# Fitting a nanobody to a charged stretch of β-sheet

How does a binder grip a surface where acidic and basic side chains alternate, with little hydrophobic area between them? Every charge it covers loses some water and needs a partner in return. This is the problem posed by a site, made largely of β-strands, on the C-deglycosylation enzyme beta subunit from the Terrabacteria group.

Target sequence: MFDRYIVVEDTLKNVPDGVQFGARLPYYRGLGLSMIEAVDVTLDGQSVPPEDVSVTLSGQTYRVPDMEHEPDAVWNFGEVGTVTVRRPAGLPPGEHEVSVRFRLRVSYLPMLLTGQDRKVLRVGT

Starting nanobody: QVQLQESGGGLVQPGGSLRLSCAASGSISSLYSVGWYRQPPGKQREWVATIFDKGDTKYADSVKGRFAISRDNAKNTVYLQMNDLKPEDTAVYYCNADSEYGDSWGQGTQVTVSS

Predicted structure:
């Protein structure tokens, strides 16, 4: 239901040593970061290693592999997290496919929940 | 999950054309998108083109103006018309269907552009 809102339109840009875009949690309420088992990012059909992905939430930056160890941090419902992909050359001008898949472990559920979005975004200036 | 079968690959001379088909085992009208990707020899897979549920299409810059993606909902099939083919278009071409349940990949079809 919330999957189509994960990748935020018009947010793709180059930054020093990387690429950024906005993302929302695909869940109807906020989750602690320790409940997020994976944030799988693909750019132009190429998977990004998790160690090259970080998320900035409310001014704090977390590397994806470190999120499961965060006891108190929360990704709020509707909060746009800034996803940063380490990529020294950035992306060339033009349109690029951005795909994000969350895998969520909600403690009272026996299975992982997944949410995925895929959009084509233009690299902004 | 929908199952996908690509067809239409082959050997073609530079400047030639091919039409790839991606036949789905179920309705493609319920999918978020269907996309084409390719893996050139010795390189990582790269995005080529996507058709979204509303019918809008997007292309990688390297294929704009030469390739056209389309669909036939009645046949549950997505097509990639490839024109003005170049040696650098040589790759295994895969289709991918994106849905609320995740994505599915076909097995791929080889396209070789050689003089």
């Amino acid at each position: 239901m919330f999957d189509r809102y994960i990748v935020v339109e018009d947010t793709l840009k180059n930054v020093p040593d990387g690429v950024q875009f906005g993302a929302r949690l695909p869940y109807y309420r906020g989750l602690g970061l320790s409940m997020i088992e994976a944030v799988d990012v693909t750019l132009d059909g190429q998977s990004v290693p998790p160690e090259d992905v970080s998320v900035t939430l409310s001014g704090q930056t977390y590397r994806v592999p470190d999120m499961e160890h965060e006891p108190d941090a929360v990704w709020n419902f509707g909060e746009v997290g800034t996803v940063t992909v380490r990529r020294p050359a950035g992306l060339p001008p033009g349109e690029h496919e951005v795909s994000v898949r969350f895998r969520l472990r909600v403690s009272y559920l026996p299975m992982l929940l997944t949410g995925q979005d895929r959009k084509v975004l233009r690299v902004g200036t | 999950q929908v199952q996908l079968q690509e067809s239409g690959g082959g050997l073609v001379q530079p400047g030639g054309s091919l039409r790839l088909s991606c036949a789905a085992s179920g309705s493609i009208s319920s999918l978020y998108s269907v996309g084409w990707y390719r893996q050139p020899p010795g390189k990582q897979r790269e995005w080529v083109a996507t058709i979204f549920d509303k019918g809008d299409t997007k292309y990688a810059d390297s294929v704009k103006g030469r390739f056209a993606i389309s669909r036939d909902n009645a046949k549950n099939t997505v097509y990639l018309q490839m024109n003005d083919l170049k040696p650098e278009d040589t790759a295994v071409y895969y289709c991918n269907a994106d849905s609320e349940y995740g994505d599915s990949w076909g097995q791929g079809t080889q396209v070789t552009v050689s003089s």

Every structure and binding effect described here is predicted by computer, not measured. Residues are numbered sequentially along each chain, without an antibody scheme.

At the start, the binder's framework residues Y37 and W47 lie against target E97, its CDR2 covers target V120, and its CDR3 reaches target R118. Each variant makes substitutions in the working design, the best nanobody so far, and is compared with it. Only improvements are carried forward.

## 1. Positions 32 and 96

What do two new acids, Y32→D + N96→E, do for binding? They are predicted to be severely damaging. Binder Y32 rests against target R4, and binder N96 hydrogen-bonds to target R118. Acids look like natural partners for these arginines, yet no reliable complex emerges, so matching charges on paper seems insufficient.

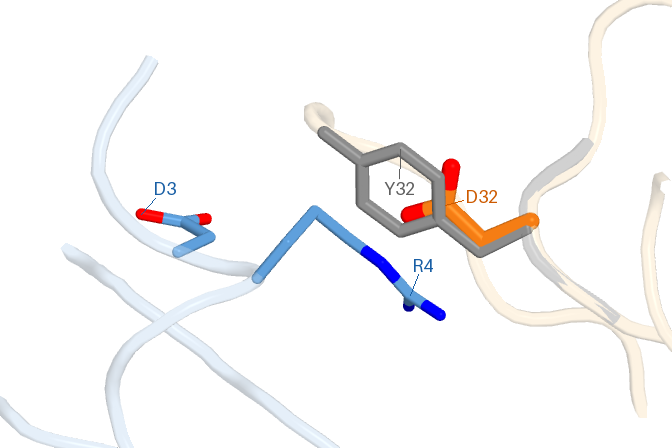
Y32→D near target D3 and R4, laid onto the earlier pose, with the old side chain gray, the new one orange and target residues blue. Here and below, any dashes link polar atoms that lie close in one sampled model; the text follows the consensus of the predictions, so the two can differ.

## 2. Positions 32 and 50

How does Y32→W + T50→N fare? The prediction is strongly damaging. The ring beside target R4 grows, and an amide replaces the threonine that hydrogen-bonds to target E97. The binder's placement becomes uncertain, and either substitution could be responsible.

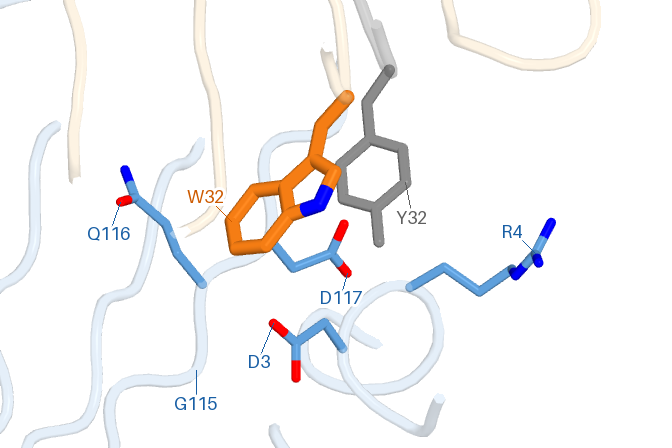
Y32→W among target D3, R4, G115, Q116 and D117.

## 3. Positions 98 and 103

What if D98→N + D103→S removes two charges from CDR3? This is predicted to be highly damaging. In the working design, D103 forms a salt bridge with target R118, while D98 grazes target Q116 and R118. The variant has no dependable pose, perhaps because that arginine needs a countercharge.

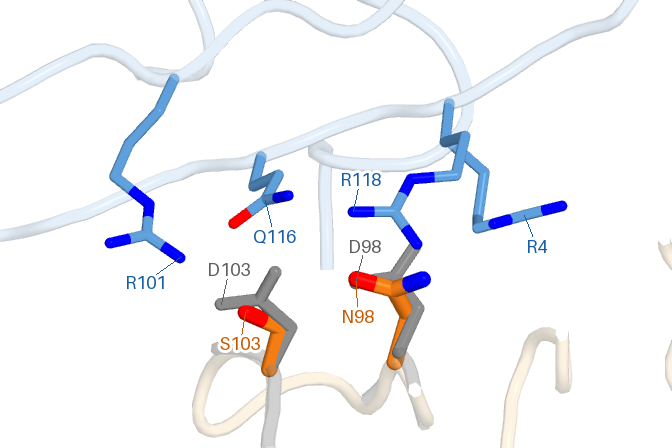
D103→S + D98→N on the earlier pose, with target R4, R101, Q116 and R118.

## 4. Positions 33 and 98

What comes of S33→L + D98→N? Heavy damage is predicted. Both original residues only brush target R118, so their contacts do little to explain why no clear binding mode remains. Added bulk or lost charge near the arginine might matter.

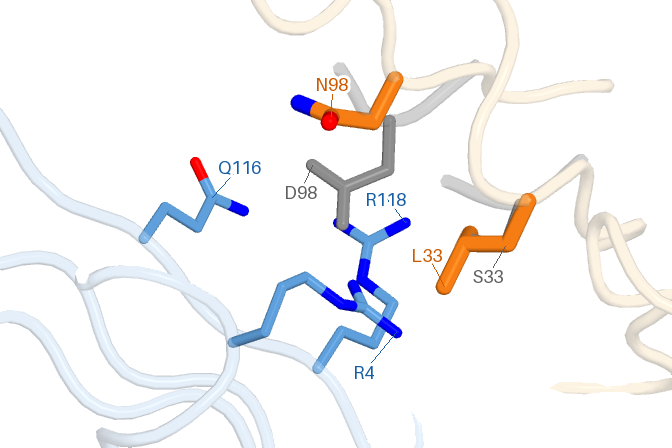
D98→N + S33→L on the earlier pose, beside target R4, Q116 and R118.

## 5. Positions 32 and 33

How does CDR1 respond to Y32→R + S33→G? The pair is predicted to be very damaging. It removes the ring against target R4 and the serine near target R118, and the binder finds no convincing position. Glycine may loosen the loop, though its effect is not isolated.

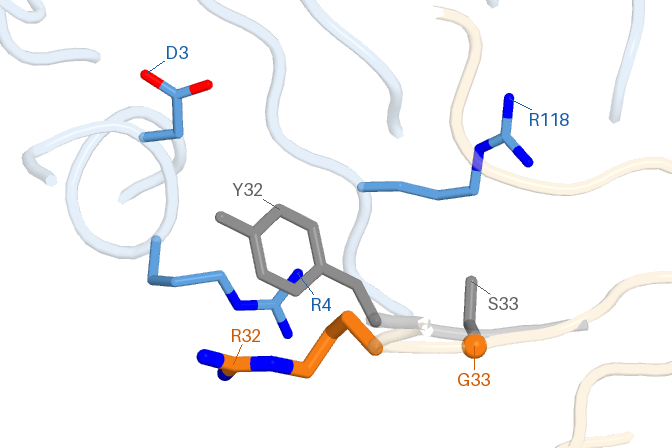
Y32→R + S33→G on the earlier pose, with target D3, R4 and R118.

## 6. Positions 52 and 98

What happens with F52→Q + D98→S? It is predicted to be badly damaging. Binder F52 covers target V120, a nonpolar spot that glutamine probably suits less well, and serine removes a charge near target R118. The resulting complex is too uncertain to interpret.

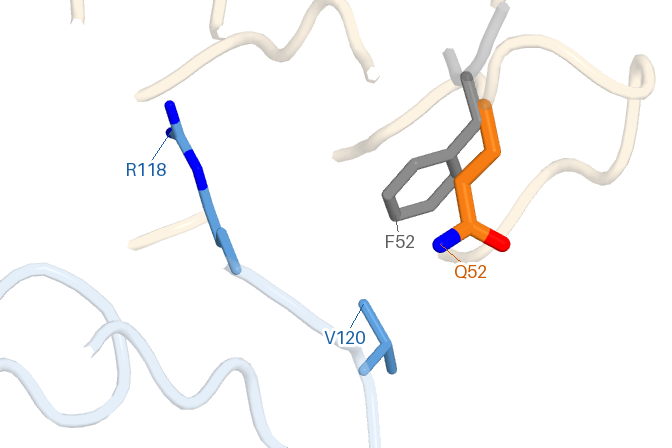
F52→Q beside target R118 and V120.

## 7. Positions 32 and 58

Do two amides, Y32→Q + K58→N, suit the site? They prove strongly damaging in the prediction. Binder K58 lies over target V120 and pairs with target E95, and asparagine lacks both its reach and its charge. The ring against target R4 also goes, and no trustworthy pose remains.

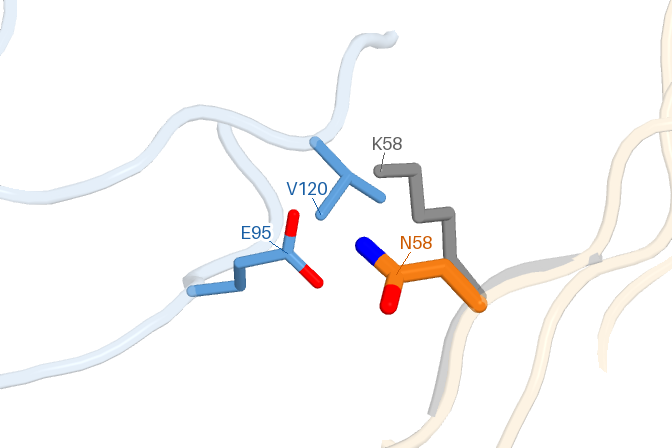
K58→N on the earlier pose, near target E95 and V120.

## 8. Positions 32 and 58

And Y32→R + K58→H, at the same positions? This variant is predicted to be advantageous and becomes the working design. Where tyrosine leaned on target R4, binder R32 forms a salt bridge with target D3 and a hydrogen bond to the backbone of target Q116. Binder H58 trades the salt bridge with target E95 for a hydrogen bond while still covering target V120, a double role that suits a polar ring. Binder F52 also gains contact with target K119. Either substitution may supply the benefit.

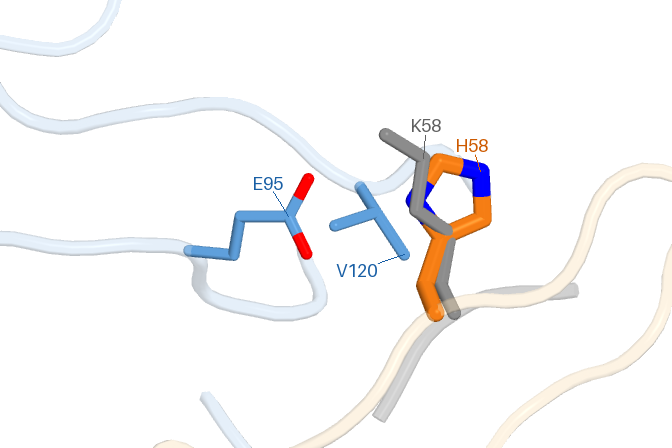
K58→H beside target E95 and V120.

## 9. Positions 96 and 100

What does N96→Y + E100→M bring? The computed effect is severely damaging. Binder N96 hydrogen-bonds to target R118, but with tyrosine the nanobody sits differently, and Y96 meets target E79 and the backbone of target V80. The ring may not fit the original arrangement. Binder position 100 makes no lasting contact before or after.

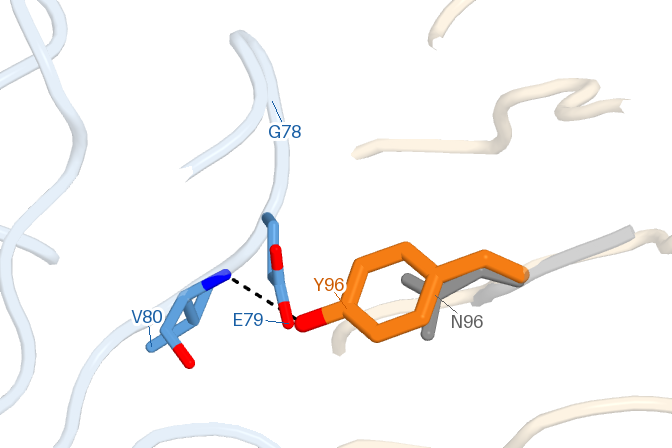
N96→Y near target G78, E79 and V80, with the old binder laid onto the new pose.

## 10. Positions 32 and 103

Where does R32→Y + D103→E lead? It is predicted to be very damaging. The arginine that reaches target D3 and Q116 goes, the acid paired with target R118 lengthens, and the pose becomes unreliable. Since tyrosine serves in the starting design, suspicion leans toward glutamate.

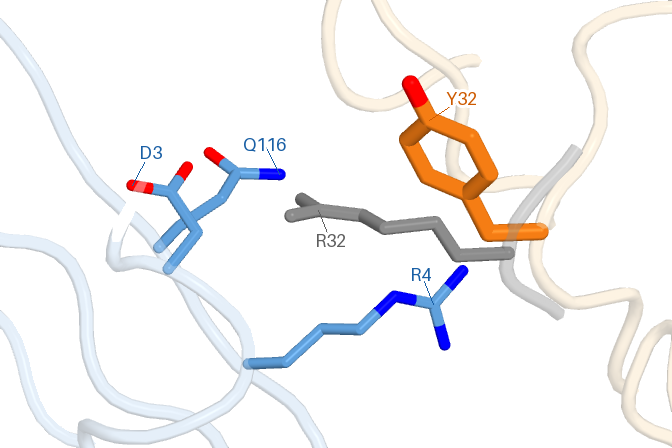
R32→Y on the earlier pose, with target D3, R4 and Q116.

## 11. Positions 52 and 98

How is F52→L + D98→H received? The prediction marks it as highly damaging. Binder F52 spreads across target R118, K119 and V120, and binder D98 now hydrogen-bonds to target Q116. Leucine lacks the flat face and histidine the negative charge, either of which might explain why no settled complex appears.

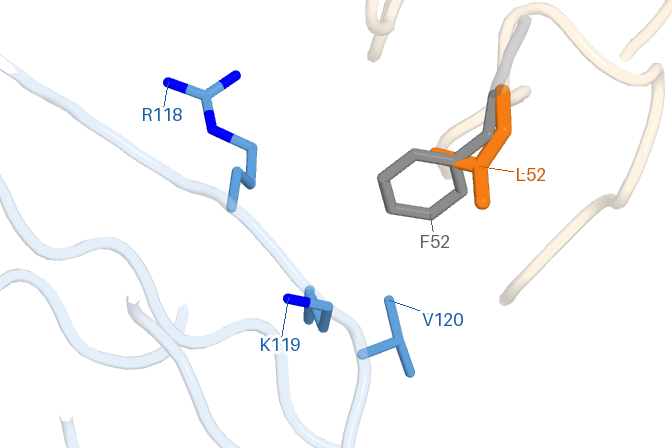
F52→L on the earlier pose, against target R118, K119 and V120.

## 12. Positions 99 and 102

What do longer side chains, S99→Q + G102→K, do in CDR3? They are predicted to be strongly damaging. The original residues merely skim target Q116, so lost contacts hardly explain the variant's uncertain placement. The loop may need small residues here.

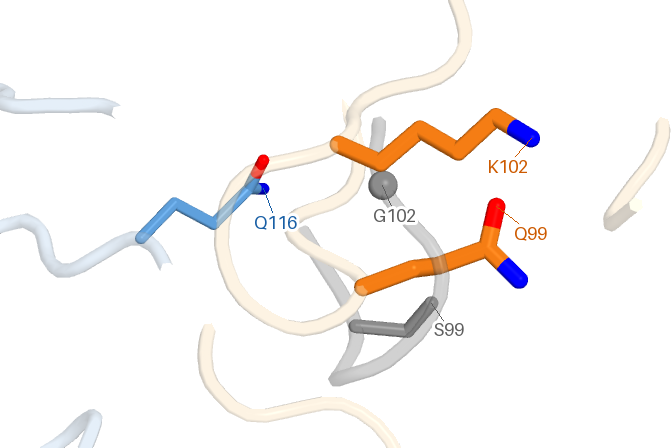
G102→K + S99→Q on the earlier pose, near target Q116.

## 13. Positions 32 and 50

What about R32→Y + T50→S? The prediction is advantageous, and both substitutions join the working design. Binder position 32 gives up target D3 and Q116 to lie against target R4 and hydrogen-bond to target D117. Binder S50 and W47 lack the earlier hydrogen bonds to target E97, but binder D98 gains a salt bridge with target R118, and binder S99 a backbone hydrogen bond with target Q116. These gains plausibly outweigh the losses. The result also points further toward D103→E as the trouble in variant 10.

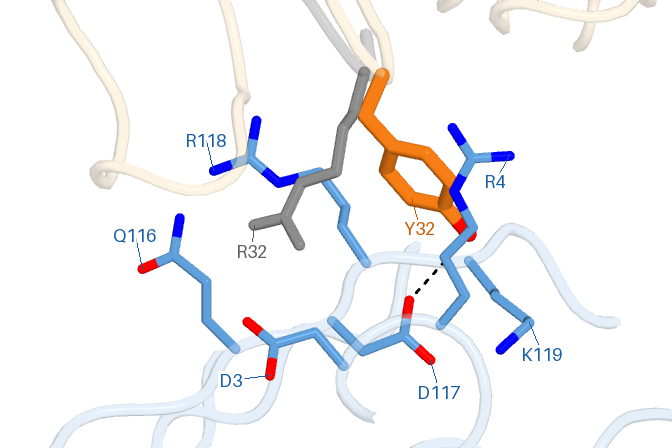
R32→Y among target D3, R4, Q116, D117, R118 and K119.

## 14. Positions 32 and 96

Does the more hydrophobic Y32→F + N96→I help or hurt? It is predicted to be severely damaging. Binder Y32 hydrogen-bonds to target D117, and binder N96 to target R118. Neither new side chain can do so, which may be why no credible pose is found.

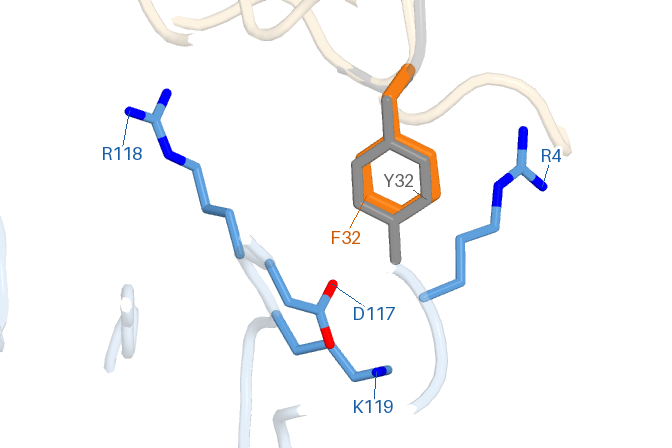
Y32→F on the earlier pose, with target R4, D117, R118 and K119.

## 15. Positions 52 and 53

How does CDR2 take F52→Y + D53→F? Major damage is predicted. Binder D53 forms a salt bridge with target R4, whereas phenylalanine finds no steady partner. Binder Y52 keeps target V120 but not K119. The whole pose shifts, parting binder R45 from target Q46 and binder W47 from target H96, so the cost seems to spread beyond the loop.

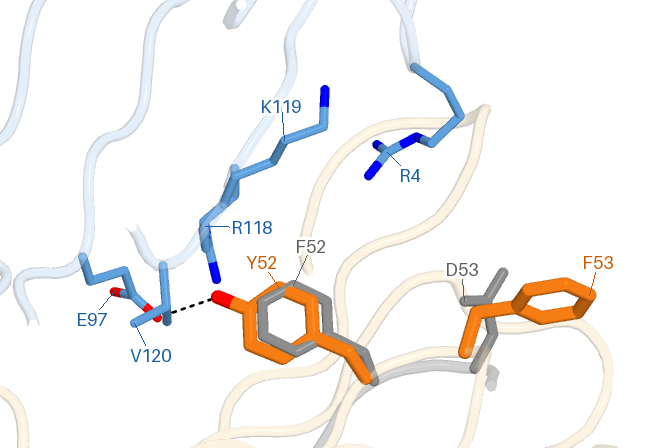
F52→Y + D53→F with target R4, E97, R118, K119 and V120.

## 16. Positions 53 and 58

What follows from D53→I + H58→Y? This pair is predicted to be very damaging. Isoleucine cannot pair with target R4, and tyrosine may be too long to copy histidine's hydrogen bond to target E95. There is no dependable structure to tell these explanations apart.

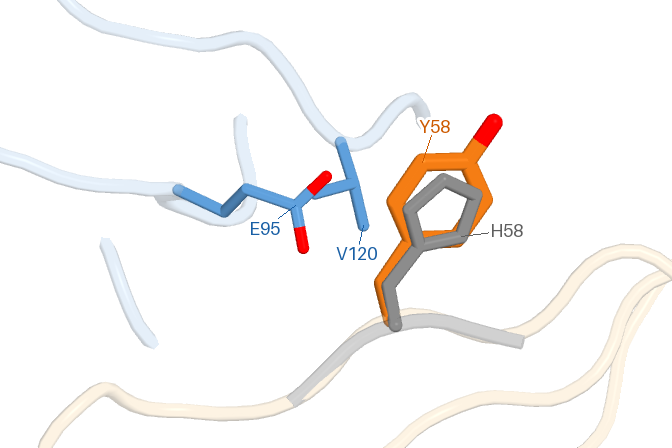
H58→Y on the earlier pose, beside target E95 and V120.

## 17. Positions 58 and 103

How about H58→Y + D103→E? The computed outcome is strongly damaging. The partners of target E95 and R118 both grow, and the binding mode becomes unclear. Each substitution has now appeared in two unfavorable variants, though never alone.

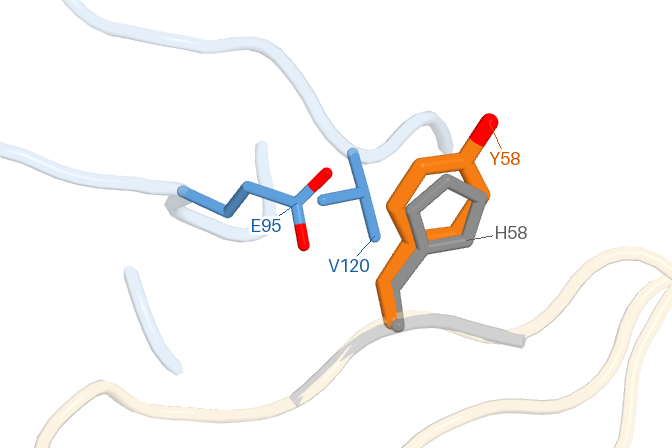
H58→Y overlaid on the earlier pose, with target E95 and V120.

## 18. Positions 32 and 59

What is the effect of Y32→T + Y59→D? It is predicted to be highly damaging. Threonine, probably too short, loses tyrosine's hold on target R4 and D117. Binder position 59 only grazes target E95 either way, and a new hydrogen bond from binder S50 to target E97 evidently does not compensate.

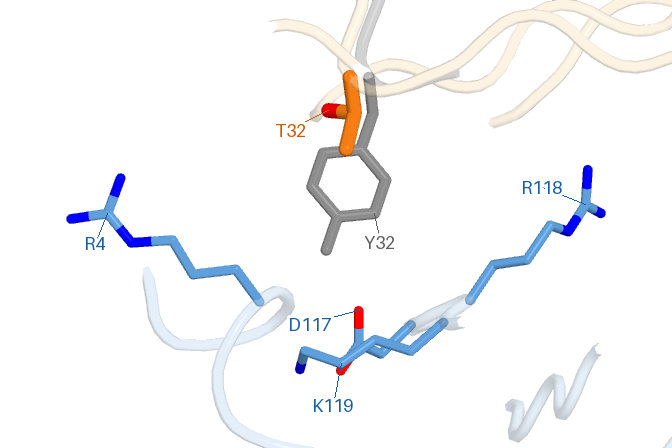
Y32→T near target R4, D117, R118 and K119.

## 19. Positions 52 and 99

How does F52→Y + S99→G turn out? It is predicted to be advantageous, and both substitutions are kept. Binder Y52 covers target K119 and V120 just as phenylalanine does. At binder position 99, the backbone hydrogen bond switches from target Q116 to target R4, and binder D98 takes over the salt bridge to that arginine from binder D53. Glycine's flexibility may permit this rearrangement. Since Y52 is tolerated here, D53→F looks the likelier culprit in variant 15.

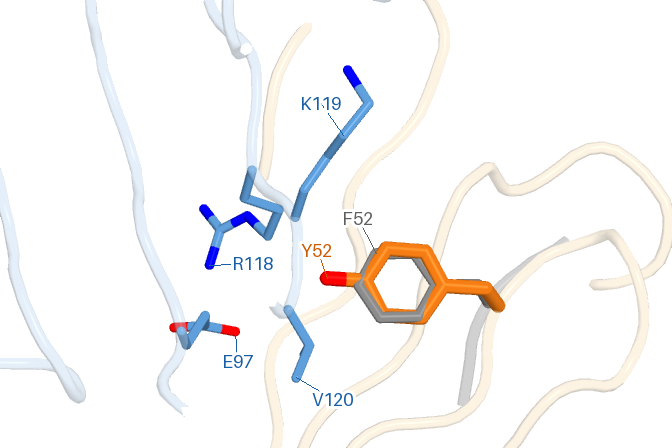
F52→Y beside target E97, R118, K119 and V120.

## What this target wants

Variant 19 is the best design overall and is predicted to be far better than the start, from which it differs by T50→S + F52→Y + K58→H + S99→G.

Final nanobody: QVQLQESGGGLVQPGGSLRLSCAASGSISSLYSVGWYRQPPGKQREWVASIYDKGDTHYADSVKGRFAISRDNAKNTVYLQMNDLKPEDTAVYYCNADGEYGDSWGQGTQVTVSS

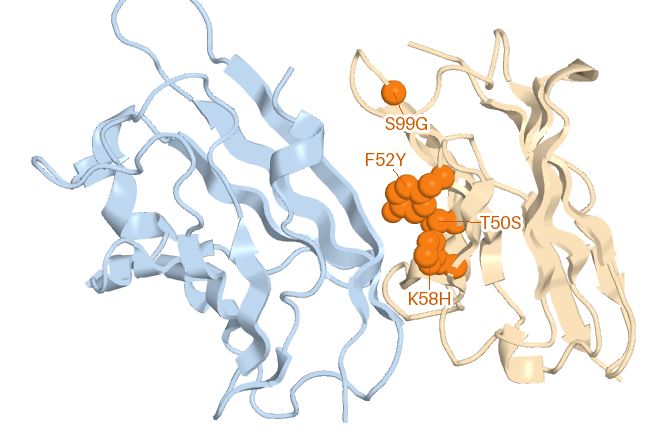
The final complex, with the target pale blue, the binder pale orange and side chains that differ from the start as orange spheres.

The predictions favor aspartates at binder positions 98 and 103 to meet target R118, with the first also reaching target R4 alongside a flexible binder G99. They favor rings that combine packing with polarity: binder Y32 against target R4, D117 and R118, and binder H58 against target E95 and V120. An aromatic residue at binder position 52 covers target K119 and V120, while position 50 stays small and carries a hydroxyl. The binder's framework residues Y37, Q44, W47 and K64, never varied, complete the interface along target D44 to Q46 and E95 to E97.

The predictions disfavor variants that neutralize or lengthen those aspartates, crowd CDR3, remove the ring at binder position 52, or put large hydrophobic residues at binder positions 53 or 96. Because substitutions always come in pairs here, these preferences are inferences: arginine and tyrosine at binder position 32 each appear in both advantageous and damaging variants.